The surface covered by this nanobody lay mostly on helices of its target, an XRE family transcriptional regulator from Enterobacteriaceae. It combined tryptophan and aliphatic side chains with acidic and basic ones, and took in a loop near the N terminus. All structures and effects on binding described here were inferred by computation, and none was measured.

Target sequence: MTGWELRIWRKSMLWSREKAAREFGVTQRTWHAWENAVQVDVTVWRTTQALSVRDLLPHMQGMRKADIIRRLENELGETAEDV

Starting nanobody, numbered sequentially along the chain: QVQLQESGGGLVQPGSSLRLSCAASGFTFDDAKMHWVRQAPGKGPEWVSIIDHKRNRTNYATSVKGRFSISRDNPSKTLYLQMNSLRPEDSAVYYCARGGFFFLFRFLRFGEDVYRGQGTQVTVSS

This is the structural model for those sequences.
């Protein structure tokens, strides 16, 4: 995951940089550095996956089971280039 | 079963406005975050905008912020993109996408088709 992709992820969560930094337990300066890095650590990427699933949880009751499974497979899936 | 159909594209002059629509079916639209993405000829895909299910929270790519406005009408299951002050660099096929960053990520990184519509062409030319 690149820093650019992390920025798009944060924007897709509808989060400010301040909110994202707080959720990851880092300073805003550290978060800014991550978004501008060529690559972010795999633990950052795995945390984005977990937070994306947490963001989905309140909406699962309105989803069909097959849609939930497909969404979880997508949110938690890995590709070789993304690790 | 998921179907997304984009419409409202066309050929316009620079500085013009267009309103794109996306008709959605086959999922619970009211609980989904919705995105617009675009792809110019010979370029990689570009994320454009997101709106949450509550219609109150939006975000935009820096390239379109202040010019484009995303909206939705949950009763009609329709997503909109109001595009003002159009520029030649806005020329692209525009796609709507159901939420989930990692669906979007596959499209952005690998060009994988993650939506069900054929898109709508916007061409801005003098």
């Amino acid at each position: 995951m690149t820093g650019w992709e992390l920025r798009i992820w944060r924007k897709s969560m509808l989060w400010s940089r301040e909110k994202a930094a707080r959720e990851f337990g880092v300073t805003q300066r550290t978060w800014h550095a991550w978004e501008n890095a060529v690559q972010v650590d795999v633990t950052v990427w795995r945390t984005t996956q977990a937070l994306s699933v947490r963001d989905l949880l309140p909406h699962m009751q309105g989803m069909r089971k097959a849609d939930i499974i497909r969404r979880l497979e997508n949110e938690l899936g890995e590709t070789a280039e993304d690790v | 079963q998921v179907q997304l159909q984009e419409s409202g594209g066309g050929l316009v002059q620079p500085g013009s406005s267009l309103r794109l629509s996306c008709a959605a079916s086959g999922f619970t639209f009211d609980d989904a975050k919705m995105h617009w993405v675009r792809q110019a000829p010979g370029k990689g895909p570009e994320w454009v905008s997101i709106i949450d299910h509550k219609r109150n929270r939006t975000n935009y790519a820096t390239s379109v912020k202040g010019r484009f406005s995303i909206s939705r009408d949950n009763p009609s299951k329709t997503l909109y993109l109001q595009m003002n002050s159009l520029r030649p660099e806005d020329s692209a096929v525009y796609y709507c996408a159901r939420g989930g960053f990692f669906f979007l990520f596959r499209f952005l990184r690998f060009g994988e088709d993650v939506y069900r519509g054929q898109g709508t062409q916007v061409t801005v030319s003098s």

In the starting model, the binder's CDR2 and neighbouring framework covered the target from I8 to L14, and K33 of CDR1 formed a salt bridge with target D55. In CDR3, F101 lay against target M1, I8 and W9, F102 against W45, Q49, N74 and E75, and R109 paired with E5 and D82. Each variant was built on, and compared with, the best design so far, termed the template. All mutations were in the binder.

Scoring T58S/F105L suggested better binding to the target. In CDR3, F105 had rested on target E5 and D82, whereas the smaller leucine lay against E5 and W45, exchanging an acidic neighbour for one better suited to a hydrocarbon side chain. Binder F102 also reached target T48, and binder Y115 gained a hydrogen bond to target R70. Position 58 in CDR2 only grazed target L14 before and after. The two mutations were not tested separately, and both entered the template.

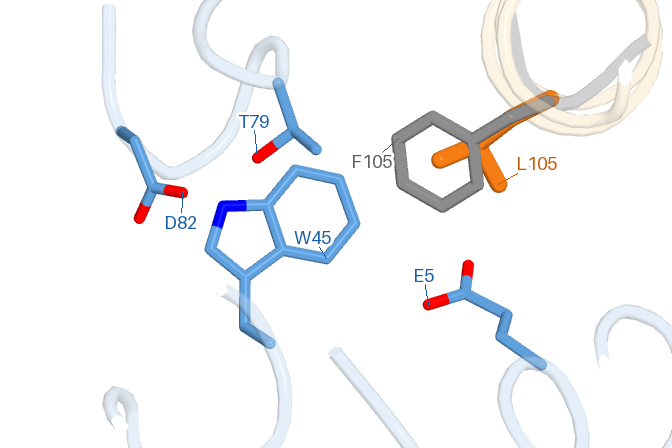
F105L is shown with the old side chain in gray, the new one in orange, and target E5, W45, T79 and D82 in blue. Dashes in these pictures mark polar contacts in a single prediction; some don't hold up in repeat predictions, and the text doesn't count them.

With A32Y, binding was predicted to improve. The CDR1 alanine had made no lasting contact, while the tyrosine extended far enough to brush target M63, D67 and R71. Binder R109 also packed against target E5. The larger side chain may have begun to fill unused space at this edge of the interface, although its contacts were light. The mutation was carried forward.

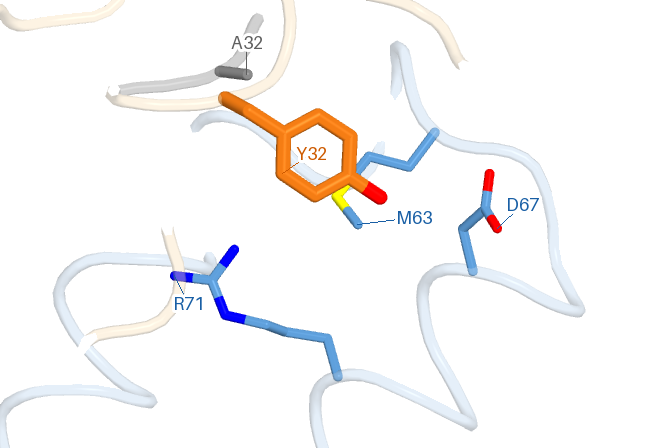
A32Y is shown with target M63, D67 and R71.

In the model, D52T moved binding downward relative to the template. Both aspartate and threonine at this CDR2 position lay against target L14, so the contacts did not explain the loss. A branched side chain may have suited the local loop conformation less well, and D52 was retained.

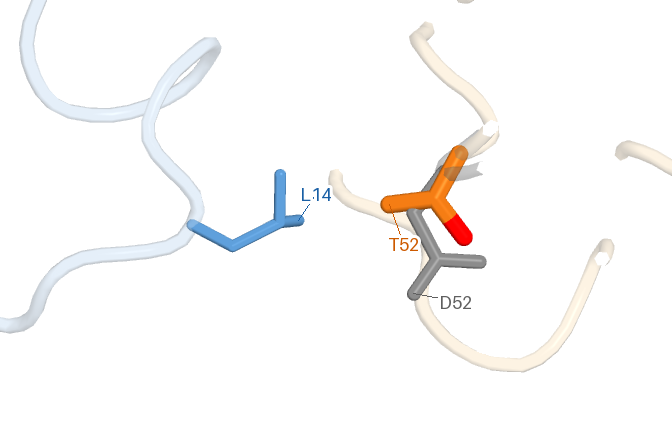
D52T is shown beside target L14.

The computed outcome of F102H/Y115H, both in CDR3, was a loss of binding. F102 had been enclosed by target W45, T48, Q49, N74 and E75, of which the smaller, more polar histidine kept only N74. H115 lost the hydrogen bond and packing that tyrosine had made with target R70, and binder R109 ceased to pack on target E5. Either mutation could have been responsible, and neither was kept.

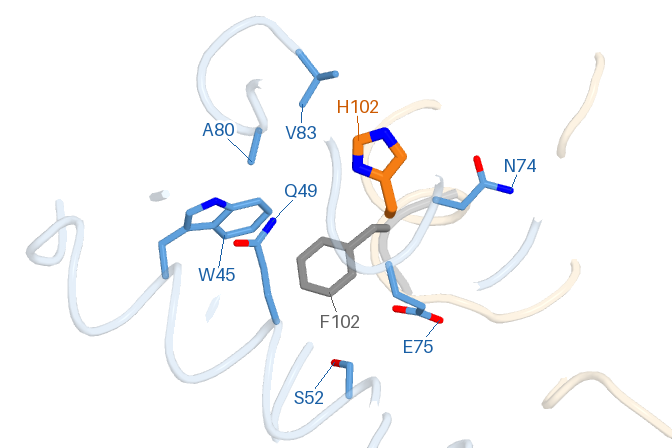
F102H is shown among target residues including W45, Q49, S52, N74 and E75.

After F103Y, the nanobody was expected to bind much as before. This CDR3 ring stayed against target N74 and the residue added a hydrogen bond to it through its backbone, while binder H53 gained one to target H59. The site appeared to accept either aromatic ring, but the added bonds brought no evident benefit, and the template kept phenylalanine.

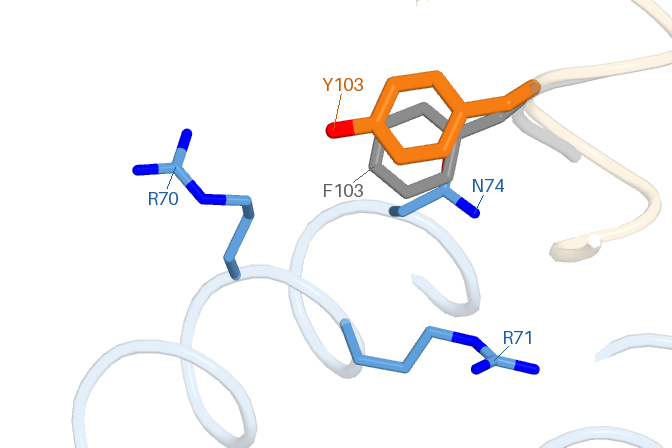
F103Y is shown with target R70, R71 and N74.

Introducing R106Q/R109A was predicted to make the nanobody a far looser partner. In the template's CDR3, R106 had only skimmed target N74, whereas R109 had packed against target E5 and formed a salt bridge with it. The variant could not be placed reliably on the target, so its contacts were unknown. Removing positive charge beside an acidic patch was a plausible cause, although the effect could not be divided between the arginines. Both were retained.

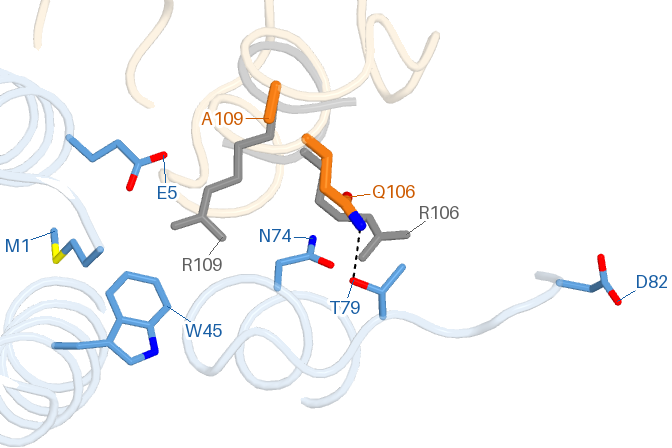
R106Q and R109A are shown with target residues including E5, W45, N74 and D82.

Evaluation of F102Y suggested essentially unchanged binding in the model. The tyrosine remained against target W45, Q49 and E75, no longer packed on T48 or N74, and formed hydrogen bonds to T48 and the backbone of Q49. Elsewhere, binder F101 reached target M1 and binder R109 lost its packing on target E5. The new bonds may merely have repaid the cost of burying a hydroxyl group, and the template was left as it stood.

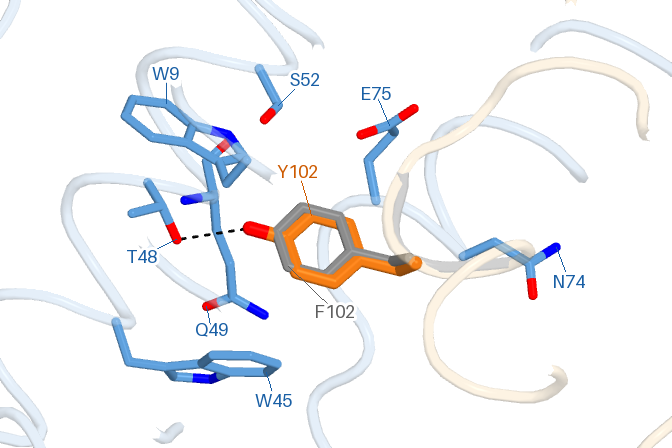
F102Y is shown among target residues including W45, T48, Q49 and E75.

With R109Y, predicted binding was severely compromised. The arginine's salt bridge and packing with target E5 gave way to a complex too uncertain to interpret. Because this mutation was made alone, it tied the loss to position 109 and implied that a bulky, neutral ring could not replace a flexible, positively charged side chain. The variant was discarded.

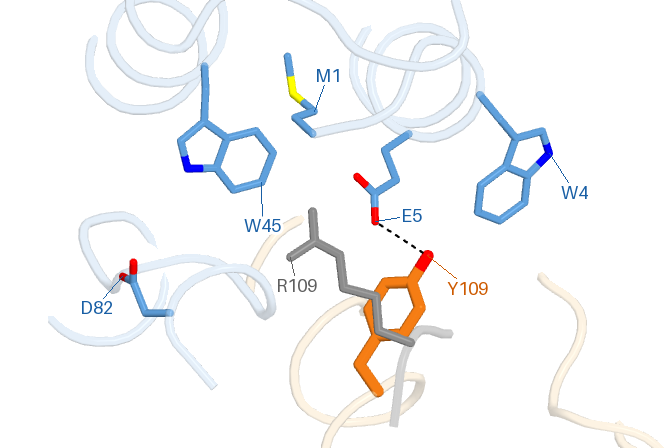
R109Y is shown with target M1, W4, E5, W45 and D82.

Relative to the template, modelled binding rose with D31L/R55G. Position 31 in CDR1 lay on target G62 and M63 in both designs, and leucine probably suited this nonpolar spot better than a carboxylate, which is costly to remove from water. Position 55 in CDR2 made no persistent contact as either residue. Hydrogen bonds appeared from binder Y32 to target D67 and from binder H53 to target H59, and binder F102 reached target S52. The gain could be assigned only to the pair, which joined the template.

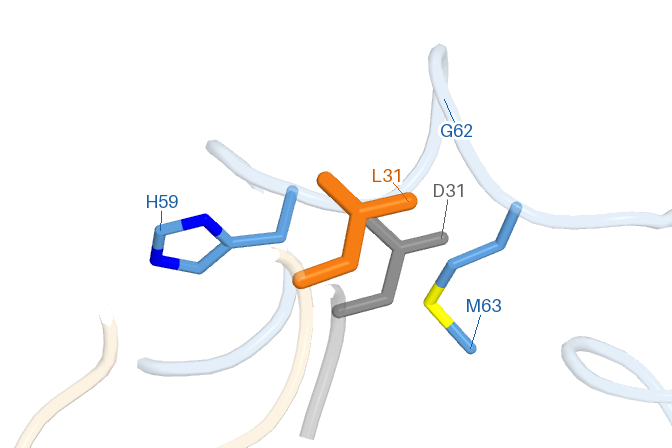
D31L is shown with target H59, G62 and M63.

The predicted result of S58F/L105Y was a loss of binding. Phenylalanine at 58 still scarcely met target L14, and tyrosine at 105 kept the leucine's neighbours, target E5 and W45. The differences lay elsewhere, as binder Y32 lost its hydrogen bond to target D67 and binder R109 its packing on E5. The larger rings may have shifted the seating of the nanobody, and neither was adopted.

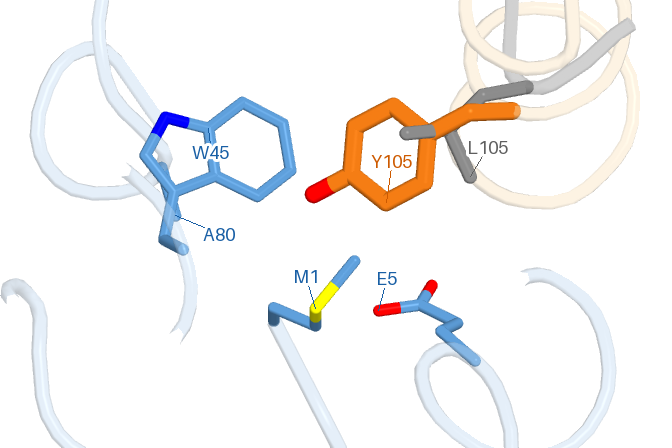
L105Y is shown with target M1, E5, W45 and A80.

After K33H/N59Y, the nanobody was expected to bind far more loosely. In CDR1, K33 had formed a salt bridge with target D55 and a hydrogen bond to the backbone of target S12, whereas the shorter, largely neutral histidine simply rested on L14. In CDR2, tyrosine at 59 extended the asparagine's contact with target K11 to L14 and W15. Binder F101 and L108 also gained packing, but Y32 lost its hold on target M63 and D67, and H53 its bond to target H59. Added packing apparently could not replace the polar interactions, and the pair was rejected.

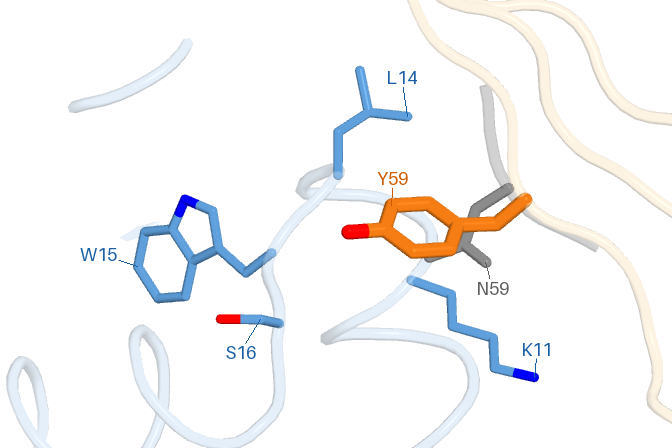
N59Y is shown with target K11, L14, W15 and S16.

Introducing R57S/S58T left the nanobody, by prediction, an equivalent partner. Serine at 57 in CDR2 still lay against target L14 but lacked the arginine's hydrogen bond to its backbone, while position 58 remained at the margin of the same residue. That bond therefore seemed dispensable, although the template was not changed.

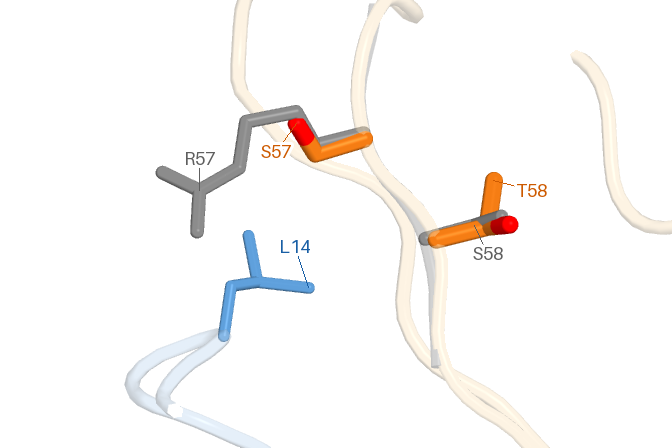
R57S and S58T are shown beside target L14.

Calculations on S58G/R109T suggested much poorer binding. Glycine, like serine, only grazed target L14, but threonine at 109 gave up the salt bridge and hardly reached target E5. Binder Y32 also parted from target M63 and D67, and binder F102 from target T48. The result agreed with a need for arginine at 109, though added flexibility from the glycine could not be excluded. Neither mutation was kept.

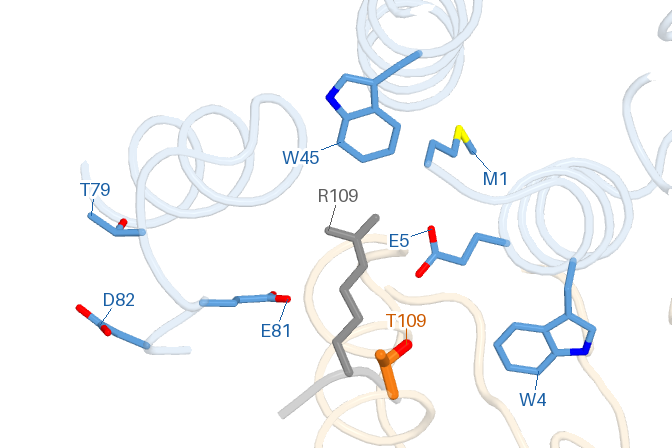
R109T is shown with target residues including E5, W45, E81 and D82.

With F103Y/R109S, binding was predicted to be greatly impaired. Serine formed a hydrogen bond to target E5 in place of the arginine's salt bridge and packing. Y103 lay on target N74 and bonded to it through its own backbone, but lacked the contacts with R70 and R71 that F103 made in this template. Binder Y32 lost target M63 and D67, and binder F102 lost target S52. Since F103Y alone had been neutral in an earlier template, the likelier explanation was that a short, uncharged donor could not stand in for arginine. The variant was set aside.

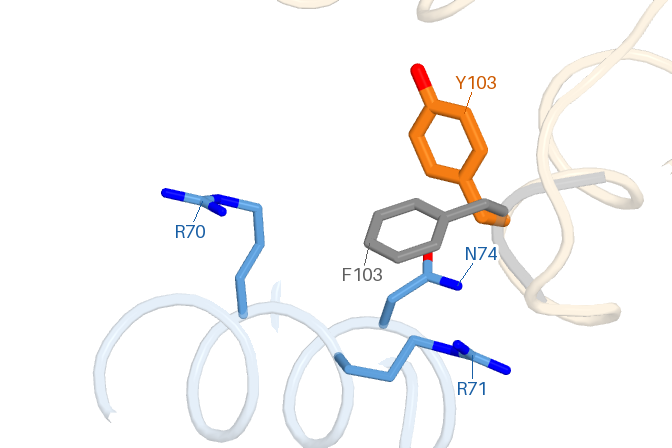
F103Y is shown beside target R70, R71 and N74.

According to the model, binding fell sharply with L31N/F101K. L31 had covered target G62 and M63, and F101 in CDR3 had lain on target I8 and W9, but no dependable arrangement was obtained for the variant. Earlier designs had docked with a polar residue at 31, so placing a lysine against hydrophobic side chains was the more probable cause, though it was not tested alone. The template was retained.

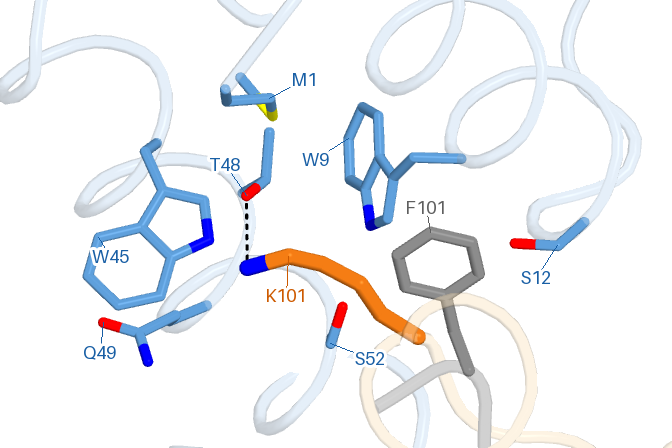
F101K is shown with target residues including M1, W9, S12 and W45.

The computed outcome of Y32M was a large loss of binding. Tyrosine had packed on target M63 and formed a hydrogen bond with D67, whereas methionine, with neither ring nor hydroxyl, only brushed R71. Binder F101 gained target M1, but F102 lost target S52 and its backbone bond to N74, and F103 lost target R70. The tyrosine may thus have helped to position CDR3 as well as CDR1, and it was kept.

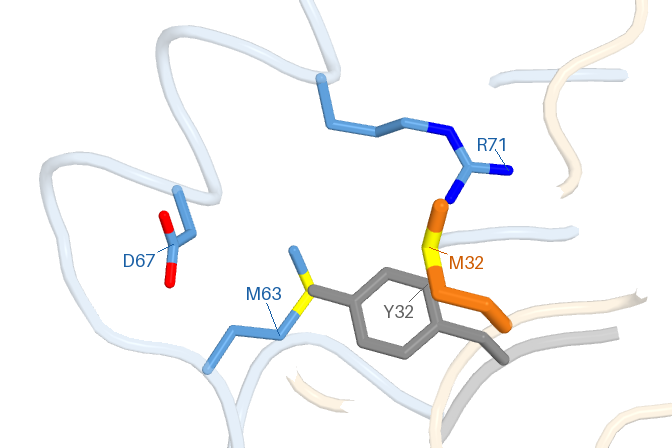
Y32M is shown with target M63, D67 and R71.

The best design overall carried D31L/A32Y/R55G/T58S/F105L. Its interface was modelled with confidence, and it was predicted to bind far better than the starting nanobody.

Final sequence: QVQLQESGGGLVQPGSSLRLSCAASGFTFDLYKMHWVRQAPGKGPEWVSIIDHKGNRSNYATSVKGRFSISRDNPSKTLYLQMNSLRPEDSAVYYCARGGFFFLLRFLRFGEDVYRGQGTQVTVSS

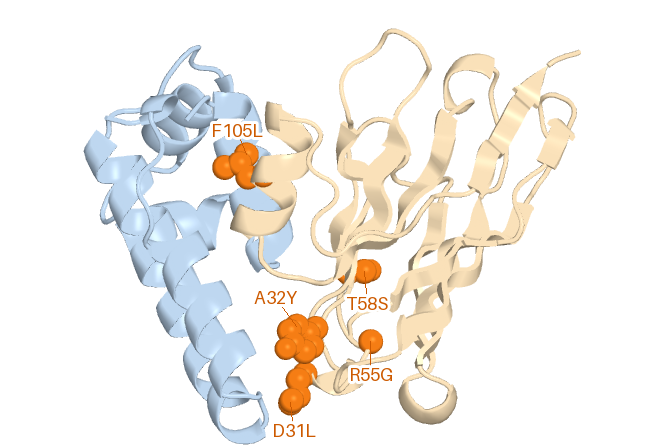
The final complex is shown with the target in pale blue, the binder in pale orange, and the side chains that differ from the start as orange spheres.

Taken together, the predictions favoured a binder that set long, positively charged side chains against the target's acidic residues. The clearest case was R109 opposite target E5, since every variant that replaced it fared far worse. K33 opposite target D55 appeared to serve similarly, on the evidence of a paired mutation. In CDR3, the favoured designs kept F101 on target I8 and W9, and either phenylalanine or tyrosine served at 102, beside target W45, and at 103, beside target N74. In CDR1, tyrosine was preferred at 32, where it could cover target M63 and bond to D67.

Leucines at binder positions 31 and 105 were also favoured, although each arrived with a second mutation, and aspartate was preferred to threonine at 52. Positions 57 and 58 tolerated small polar residues. The predictions argued against removing the salt bridges, placing charged or smaller polar residues at 101 and 102, and giving up the tyrosine at 32, even where new contacts appeared in exchange.